A binder for this site on a DUF2203 family protein from Chloroflexota faces a mixed chemical problem. The surface combines a helix rich in glutamates with nonpolar side chains and neighbouring loops that offer backbone hydrogen bonds. Covering charged and polar groups strips away their water, so they need suitable partners in return. Every structure and every effect on binding described here is computed, not measured.

The target sequence is: METRYFSVEEANELLADIEPLMERLLERRTKVVESRQQIYQLLAAGNSDFGGPAASELAQDFMVIERLARKIRSHGCIIKDLNNGLVDFLSKRDGREIYLCWRYGEPRVEFFHELHMGFKGRQHI

The starting binder, a nanobody, is: DVQLQASGGGSVQAGGSLRLSCVASQNISSFLVVGWYRQVPGSQRERVALINSDSPTIAGSVEGRFTISRDNAKNSIYLQMNNLKPEDSAVYYCRALLDGFYWGQGTQVTVSS

This is the structural model for those sequences.
């Protein structure tokens, strides 16, 4: 397997596919958080009806999230933070490896960071 | 829990302008993304505009006519709608991302020819 490097242009072209998938993933994740809170409240109140539809929907939601995440990763990018919709693309800048960095809600790929720095260390391209 | 209150909808003639406001129950600087969506009865909600910090993304169908902005001092997010067309008639919703997505109540926009 060869390491794939992305140009800024290539990463931005992929956003047309990745952004809608990430939005759907984050929407489904919201349902998971809500469902977990509902189940927790039922258990805290001593209610024995915690299995049924709520637990089944939670399991299905996790499966959908995993499927969406796999689709995003199939483009060759890395999901760094599912909670904040953070995606990195391996790239090169001035002969060294860097990550092009995109977060859900940003209109385009405009940032990069050194491999060891992460989101907080990112700079404008 | 996050609460969003949208307002500023109404009736306007084609070519007119409206400004929608969305006031948050907590400091909007803590939101990762805020945006506006609209829905015509029988259709799915469609995204109109998003803003991450000061970086807006506008849907192609309204590009050049709509602007999204935020005012941290007033804890508000705005959608300025200019040159309105009858096809812009819809219920408009604001949405914010923090630890999940939160929706505001809808505000009706009606554009008459």
């Amino acid at each position: 397997m060869e390491t794939r490097y992305f140009s800024v242009e290539e990463a931005n072209e992929l956003l047309a596919d990745i952004e809608p998938l990430m939005e759907r993933l984050l929407e489904r994740r919201t349902k998971v958080v809500e469902s977990r809170q509902q189940i927790y409240q039922l258990l805290a109140a001593g209610n024995s009806d915690f299995g049924g539809p709520a637990a089944s929907e939670l399991a299905q939601d996790f499966m959908v999230i995993e499927r969406l995440a796999r689709k995003i990763r199939s483009h060759g990018c890395i999901i760094k933070d599912l909670n904040n919709g953070l995606v990195d693309f391996l790239s090169k800048r001035d002969g060294r490896e860097i990550y092009l960095c995109w977060r859900y809600g940003e209109p385009r790929v405009e940032f990069f960071h050194e491999l060891h720095m992460g989101f907080k260390g990112r700079q404008h391209i | 829990d996050v609460q969003l209150q949208a307002s500023g909808g109404g009736s306007v003639q084609a070519g007119g302008s409206l400004r929608l406001s969305c006031v948050a129950s907590q400091n909007i600087s803590s939101f990762l993304v805020v945006g506006w969506y609209r829905q015509v009865p029988g259709s799915q909600r469609e995204r109109v505009a998003l803003i991450n910090s000061d970086s807006p993304t506008i849907a192609g169908s309204v590009e050049g006519r709509f602007t999204i902005s935020r005012d941290n001092a007033k804890n508000s997010i705005y959608l300025q709608m200019n040159n309105l067309k009858p096809e812009d008639s819809a219920v408009y919703y604001c949405r914010a991302l923090l630890d999940g997505f939160y929706w505001g109540q809808g505000t009706q926009v009606t554009v008459s020819s």

Residues are numbered sequentially along each chain, not by an antibody scheme. At the start, the binder's framework residue R47 forms salt bridges with target E19 and E23, and its Y37 hydrogen-bonds to E23. The three binding loops, CDR1, CDR2 and CDR3, gather around target Y104 and the adjacent helix. Each variant is made from the best design so far and compared with it, and all mutations are in the binder.

## Variant 1: T57W and R95M

T57 in CDR2 only grazes target G105, E106 and P107. R95 in CDR3 forms salt bridges with target E23 and E27 and hydrogen-bonds to Y104. The variant is predicted to bind worse and is dropped. It has no reliable pose to inspect, but methionine cannot balance the glutamates' charge, and tryptophan may be too bulky.

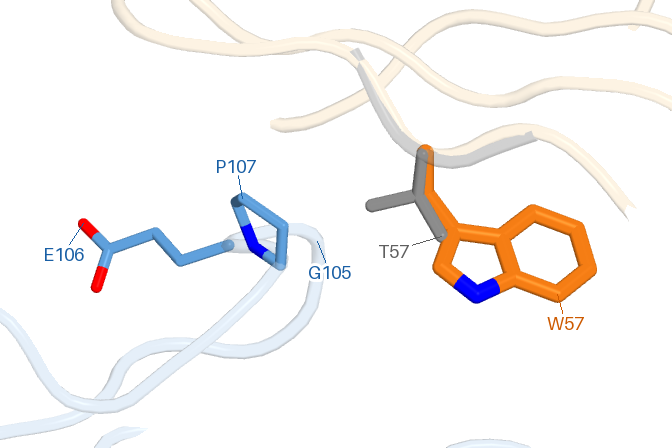
T57W near target G105, E106 and P107, laid onto the earlier design's pose, with the old side chain gray, the new one orange and target residues blue. Dashes in these pictures mark polar contacts in a single prediction; some don't hold up in repeat predictions, and the text doesn't count them.

## Variant 2: L32P and V33I

In CDR1, L32 rests against target N84 and R103, and the binder's V33 against target Y104 and G105. Predicted binding is worse, so neither mutation stays. The model cannot place this variant with confidence. Proline may distort the loop, or isoleucine may crowd the target's backbone.

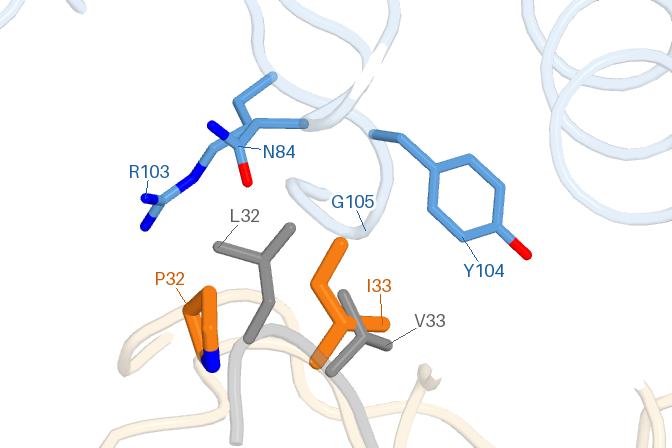
L32P and V33I with target N84, R103, Y104 and G105, overlaid on the earlier pose.

## Variant 3: L50F and L97I

L50 in CDR2 lightly brushes target E19, Y104 and G105, while L97 in CDR3 packs against Y104. This pair is also predicted to bind worse and is set aside. With the binding position uncertain, shape is only a suspect: both sites stay hydrophobic, but one gains a ring and the other branches closer to the backbone.

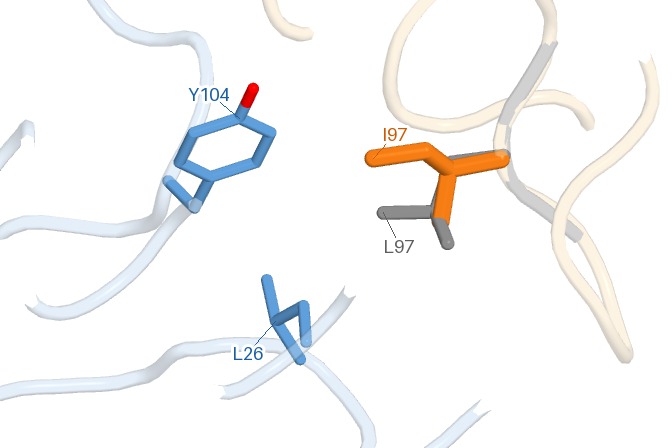
L97I beside target L26 and Y104, shown on the earlier pose.

## Variant 4: L50V and F101N

L50, with its light contacts, shrinks to valine. F101 in CDR3 lies against target L26, E27 and Y104, and its backbone hydrogen-bonds to T30. The prediction is for worse binding, and the starting design remains. No dependable pose emerges. A small polar asparagine would plausibly leave bare the surface that the ring covers.

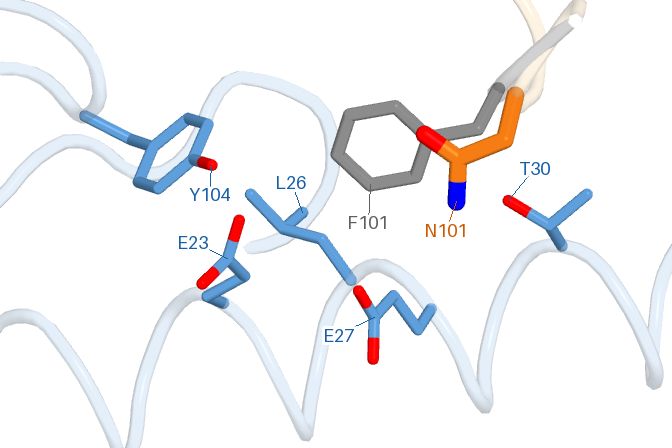
F101N among target E23, L26, E27, T30 and Y104, overlaid on the earlier pose.

## Variant 5: L32F and S55D

L32 contacts target N84 and R103, and S55 in CDR2 touches target P107. The variant is expected to bind worse and is discarded. Its placement is unresolved, though aspartate would add negative charge near target E110, and phenylalanine may fit poorly at position 32.

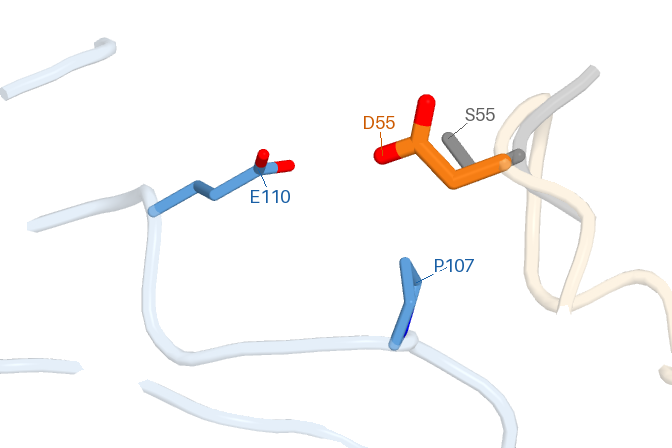
S55D near target P107 and E110, laid onto the earlier pose.

## Variant 6: D54R and G100L

D54 in CDR2 has no steady contact with the target, and G100 in CDR3 barely reaches target T30. The variant is predicted to bind far better and becomes the best design so far.

R54 now lies against target F111, and L100 covers target T30 and V33. Elsewhere, the binder's R95 adds packing against E27, and its N52 trades a hydrogen bond to R103 and packing on G105 for a hydrogen bond to the G105 backbone. Leucine probably buries helix surface that glycine leaves open, while arginine replaces a negative charge facing an acidic target. Their separate contributions are unknown.

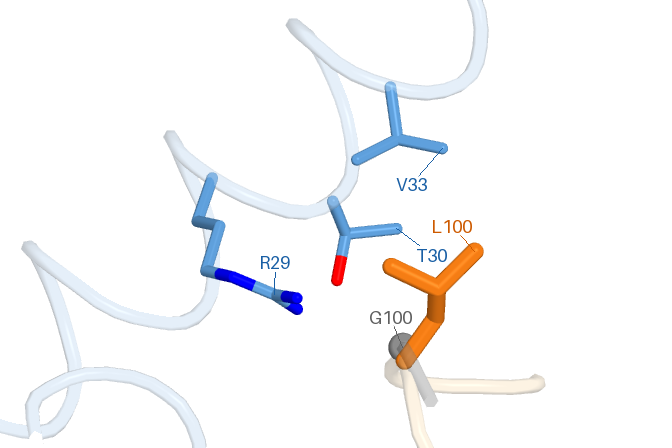
G100L with target R29, T30 and V33.

## Variant 7: L50Y and L100W

L50 skims target E19 and Y104, and L100 sits on target T30 and V33. Modelled binding is far worse, so both leucines stay. The variant finds no convincing position on the target, perhaps because one or both aromatic rings need more room than is available.

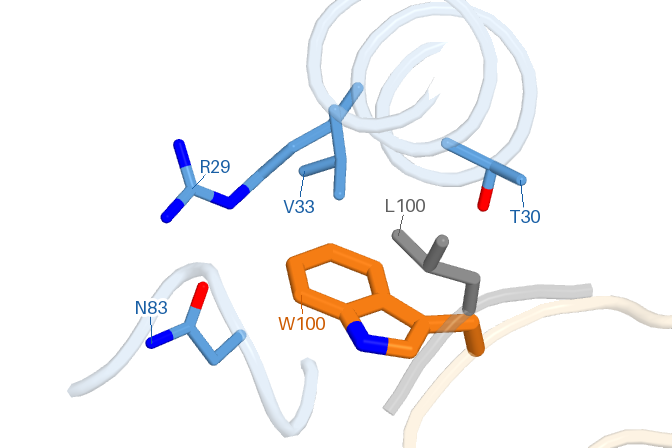
L100W with target R29, T30, V33 and N83.

## Variant 8: L98R and D99G

Both sites are in CDR3. L98 makes no lasting target contact, and D99 hydrogen-bonds through its backbone to target R29. This variant is predicted to bind better, and both mutations are carried forward.

The contacts do not explain the gain, since R98 still has no steady partner and G99 keeps the same backbone bond. The more positive charge may suit the acidic site, or glycine may let the loop turn more easily.

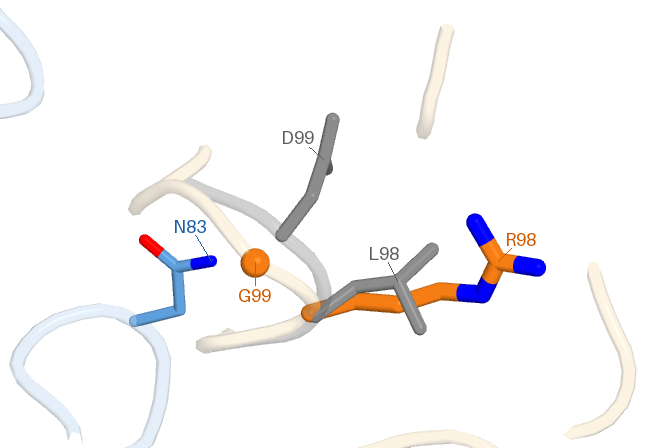
L98R and D99G near target N83.

## Variant 9: R95I and G99D

R95 pairs with target E23 and E27, and G99 makes the backbone bond to target R29. The variant is predicted to bind far worse and is dropped. No trustworthy pose is found. Aspartate at 99 was compatible with a pose in earlier designs, so suspicion falls mainly on isoleucine, which cannot form salt bridges.

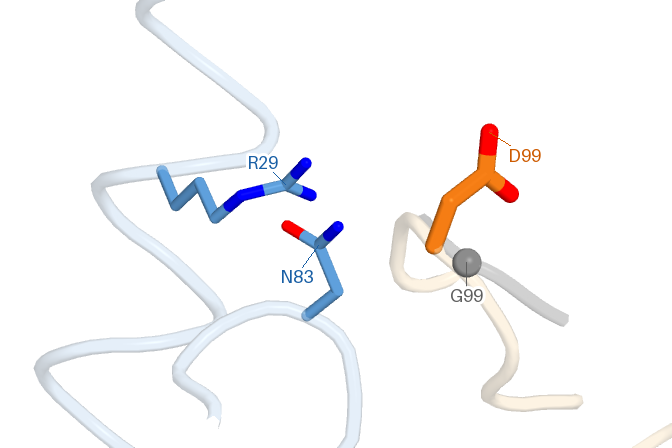
G99D near target R29 and N83, shown on the earlier pose.

## Variant 10: R54L and R95K

In the best design so far, R54 only brushes target F111 and H124, while R95 holds its salt bridges to E23 and E27. Binding is computed to be far worse, and both arginines are retained.

L54 packs against F111 and K95 keeps the salt bridges, although the binder's S55 loses touch with P107. These contacts hardly account for so large a drop. The charge at 54 may matter, or lysine may be a poor substitute for arginine's broad hydrogen-bonding group.

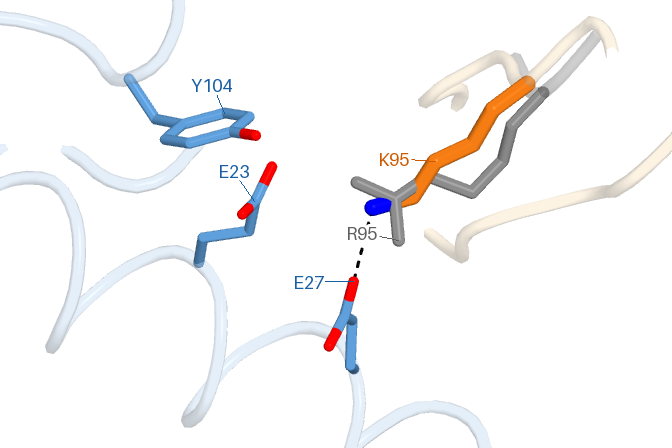
R95K with target E23, E27 and Y104.

## Variant 11: V33Y and F101D

The binder's V33 touches target Y104 and G105, and F101 spans target L26, E27, T30 and Y104. Far worse binding is predicted, and the pair is rejected. The pose is too uncertain to read. Aspartate would put a negative charge beside E27 in place of a ring, and tyrosine may overfill position 33.

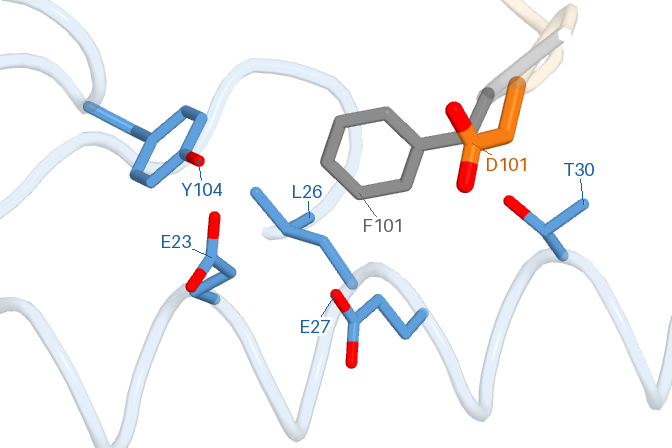
F101D among target E23, L26, E27, T30 and Y104, overlaid on the earlier pose.

## Variant 12: N52G and G99L

N52 in CDR2 packs against target G105 and hydrogen-bonds to its backbone, while G99 bonds to target R29. The variant is predicted to bind worse and is not kept. G52 barely reaches G105, whereas L99 preserves the backbone bond. Losing asparagine's hydrogen bond is the visible explanation, though leucine may also constrain CDR3.

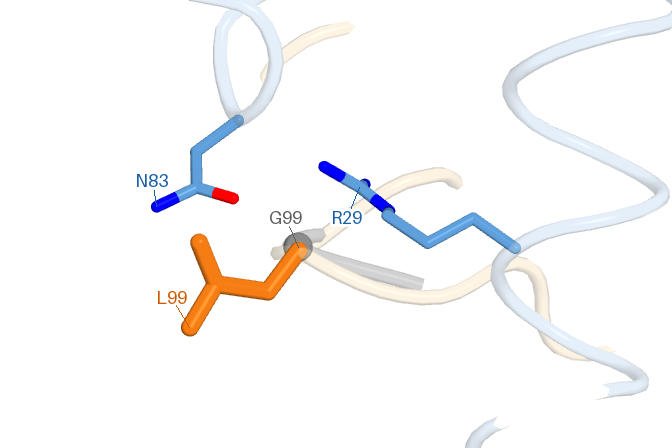
G99L with target R29 and N83.

## Variant 13: L32P and V33F

L32 lies against target N84 and R103, and the binder's V33 against Y104 and G105. Predicted binding is far worse, leaving the best design so far unchanged.

P32 keeps only the R103 contact. F33 touches the same residues as valine, but the binder's N52 loses its bond to the G105 backbone. The larger ring or the proline may shift how the loops meet the target.

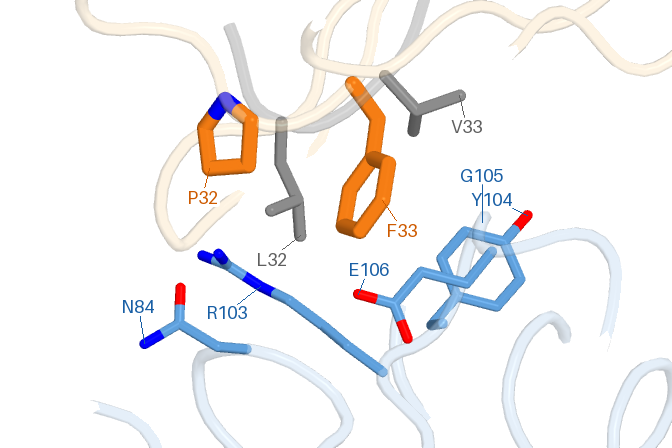
L32P and V33F with target N84, R103, Y104, G105 and E106.

## Variant 14: N52Y and L100F

N52 hydrogen-bonds to the backbone of target G105, and L100 covers target T30 and V33. The variant is expected to bind far worse and is set aside. The model settles on no clear arrangement. Tyrosine probably cannot reproduce asparagine's short-range bond, and phenylalanine may fit the helix less well than leucine.

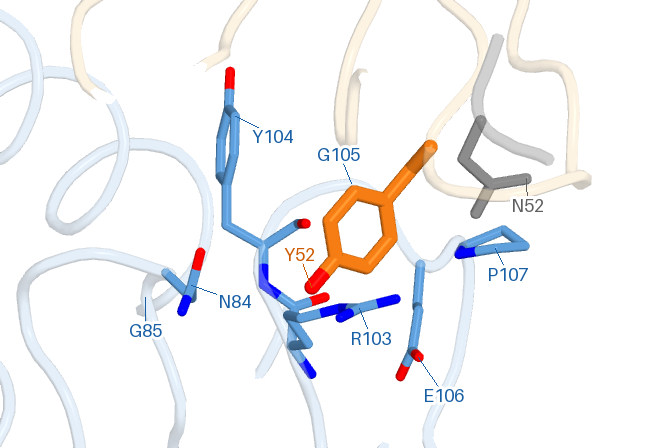
N52Y with target N84, G85 and R103 through P107, laid onto the earlier pose.

## Variant 15: S55V and L100N

S55 touches target P107, and L100 rests on target T30 and V33. The prediction is again for worse binding, so neither mutation is adopted. Both new residues keep the same partners, leaving the cause unclear. Polar asparagine may gain less than leucine from covering the target's methyl groups.

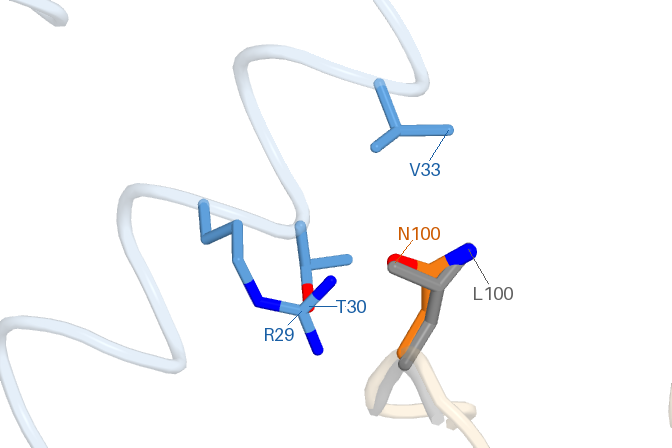
L100N with target R29, T30 and V33.

## Variant 16: L32N and L97F

L32 packs against target N84 and R103, and L97 against target Y104. The variant is predicted to bind better and becomes the best design so far.

N32 still touches R103 and now hydrogen-bonds to the backbones of N84 and Y104. F97 reaches L26 and N84 as well as Y104. Elsewhere, the binder's R54 gains a salt bridge with E110, and its S55 leaves P107. Asparagine seems to satisfy polar groups that leucine merely covers, while the ring may fill the space between helix and loops. Either or both could supply the gain.

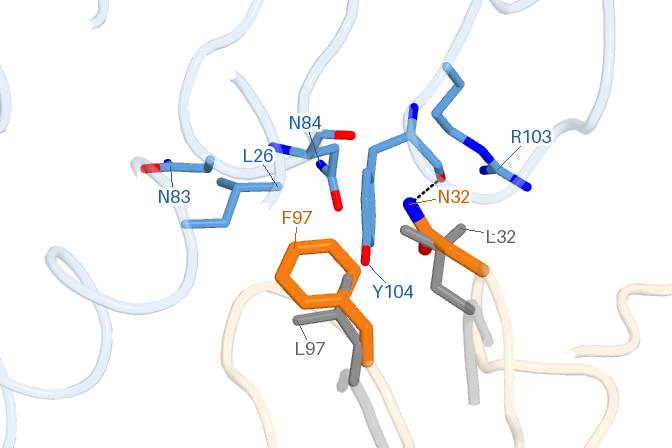
L32N and L97F with target L26, N83, N84, R103 and Y104.

## Variant 17: L100S and F101Q

L100 covers target T30 and V33, and F101 packs against target L26, E27 and Y104. This variant is predicted to bind far worse and is discarded. It lacks a credible pose, probably because two polar side chains replace much of CDR3's hydrophobic contact surface.

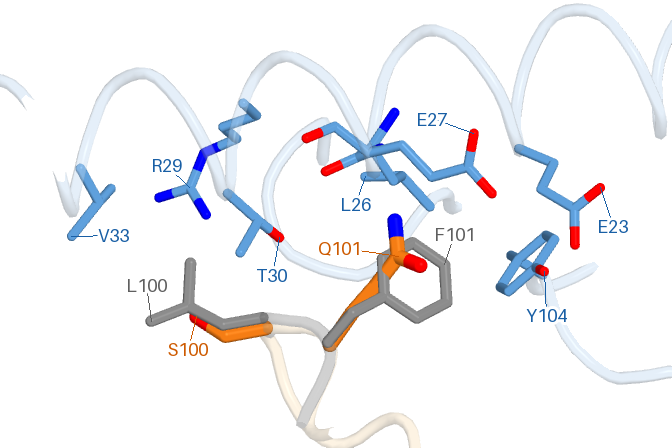
L100S and F101Q with target E23, L26, E27, R29, T30, V33 and Y104, overlaid on the earlier pose.

## What the predictions favor

The best design overall is variant 16, carrying L32N, D54R, L97F, L98R, D99G and G100L. It is predicted to bind far better than the starting nanobody, and its interface is modelled with confidence.

Its sequence is: DVQLQASGGGSVQAGGSLRLSCVASQNISSFNVVGWYRQVPGSQRERVALINSRSPTIAGSVEGRFTISRDNAKNSIYLQMNNLKPEDSAVYYCRAFRGLFYWGQGTQVTVSS

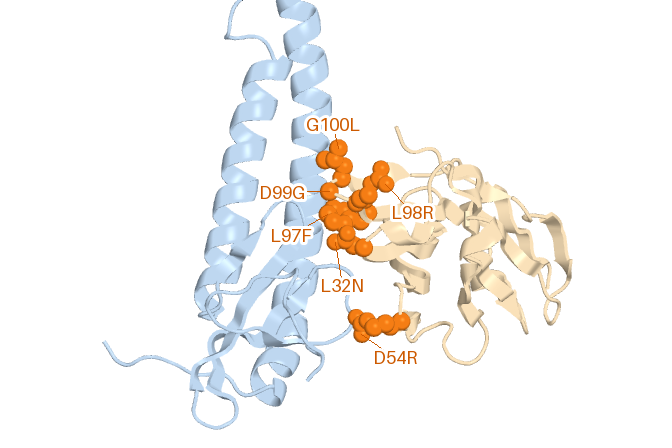
The whole final complex, with the target pale blue, the binder pale orange and side chains that differ from the start as orange spheres.

Because mutations came in pairs, preferences at single positions are inferences. The predictions favor arginines facing the target's glutamates: binder R95 at E23 and E27, R47 at E19 and E23, and R54 at E110 and neighbouring F111. Binder Y37 also bonds to E23, although neither it nor R47 was varied.

Beside those charges, the predictions favor fitted hydrophobic side chains: binder F97 and F101 against target L26 and Y104, L100 on target T30 and V33, and a compact valine at binder position 33. The target's loop backbone suits short polar partners, here binder N32 and N52. Binder R98 and G99 are favored together, though only the backbone of 99 holds a steady contact, with target R29.

The changes to avoid are those seen only in variants predicted to bind worse: replacing R95, even with lysine, putting polar residues at 100 or 101, removing N52, placing proline at 32, and introducing aromatic rings at binder positions 33, 50, 52 or 100.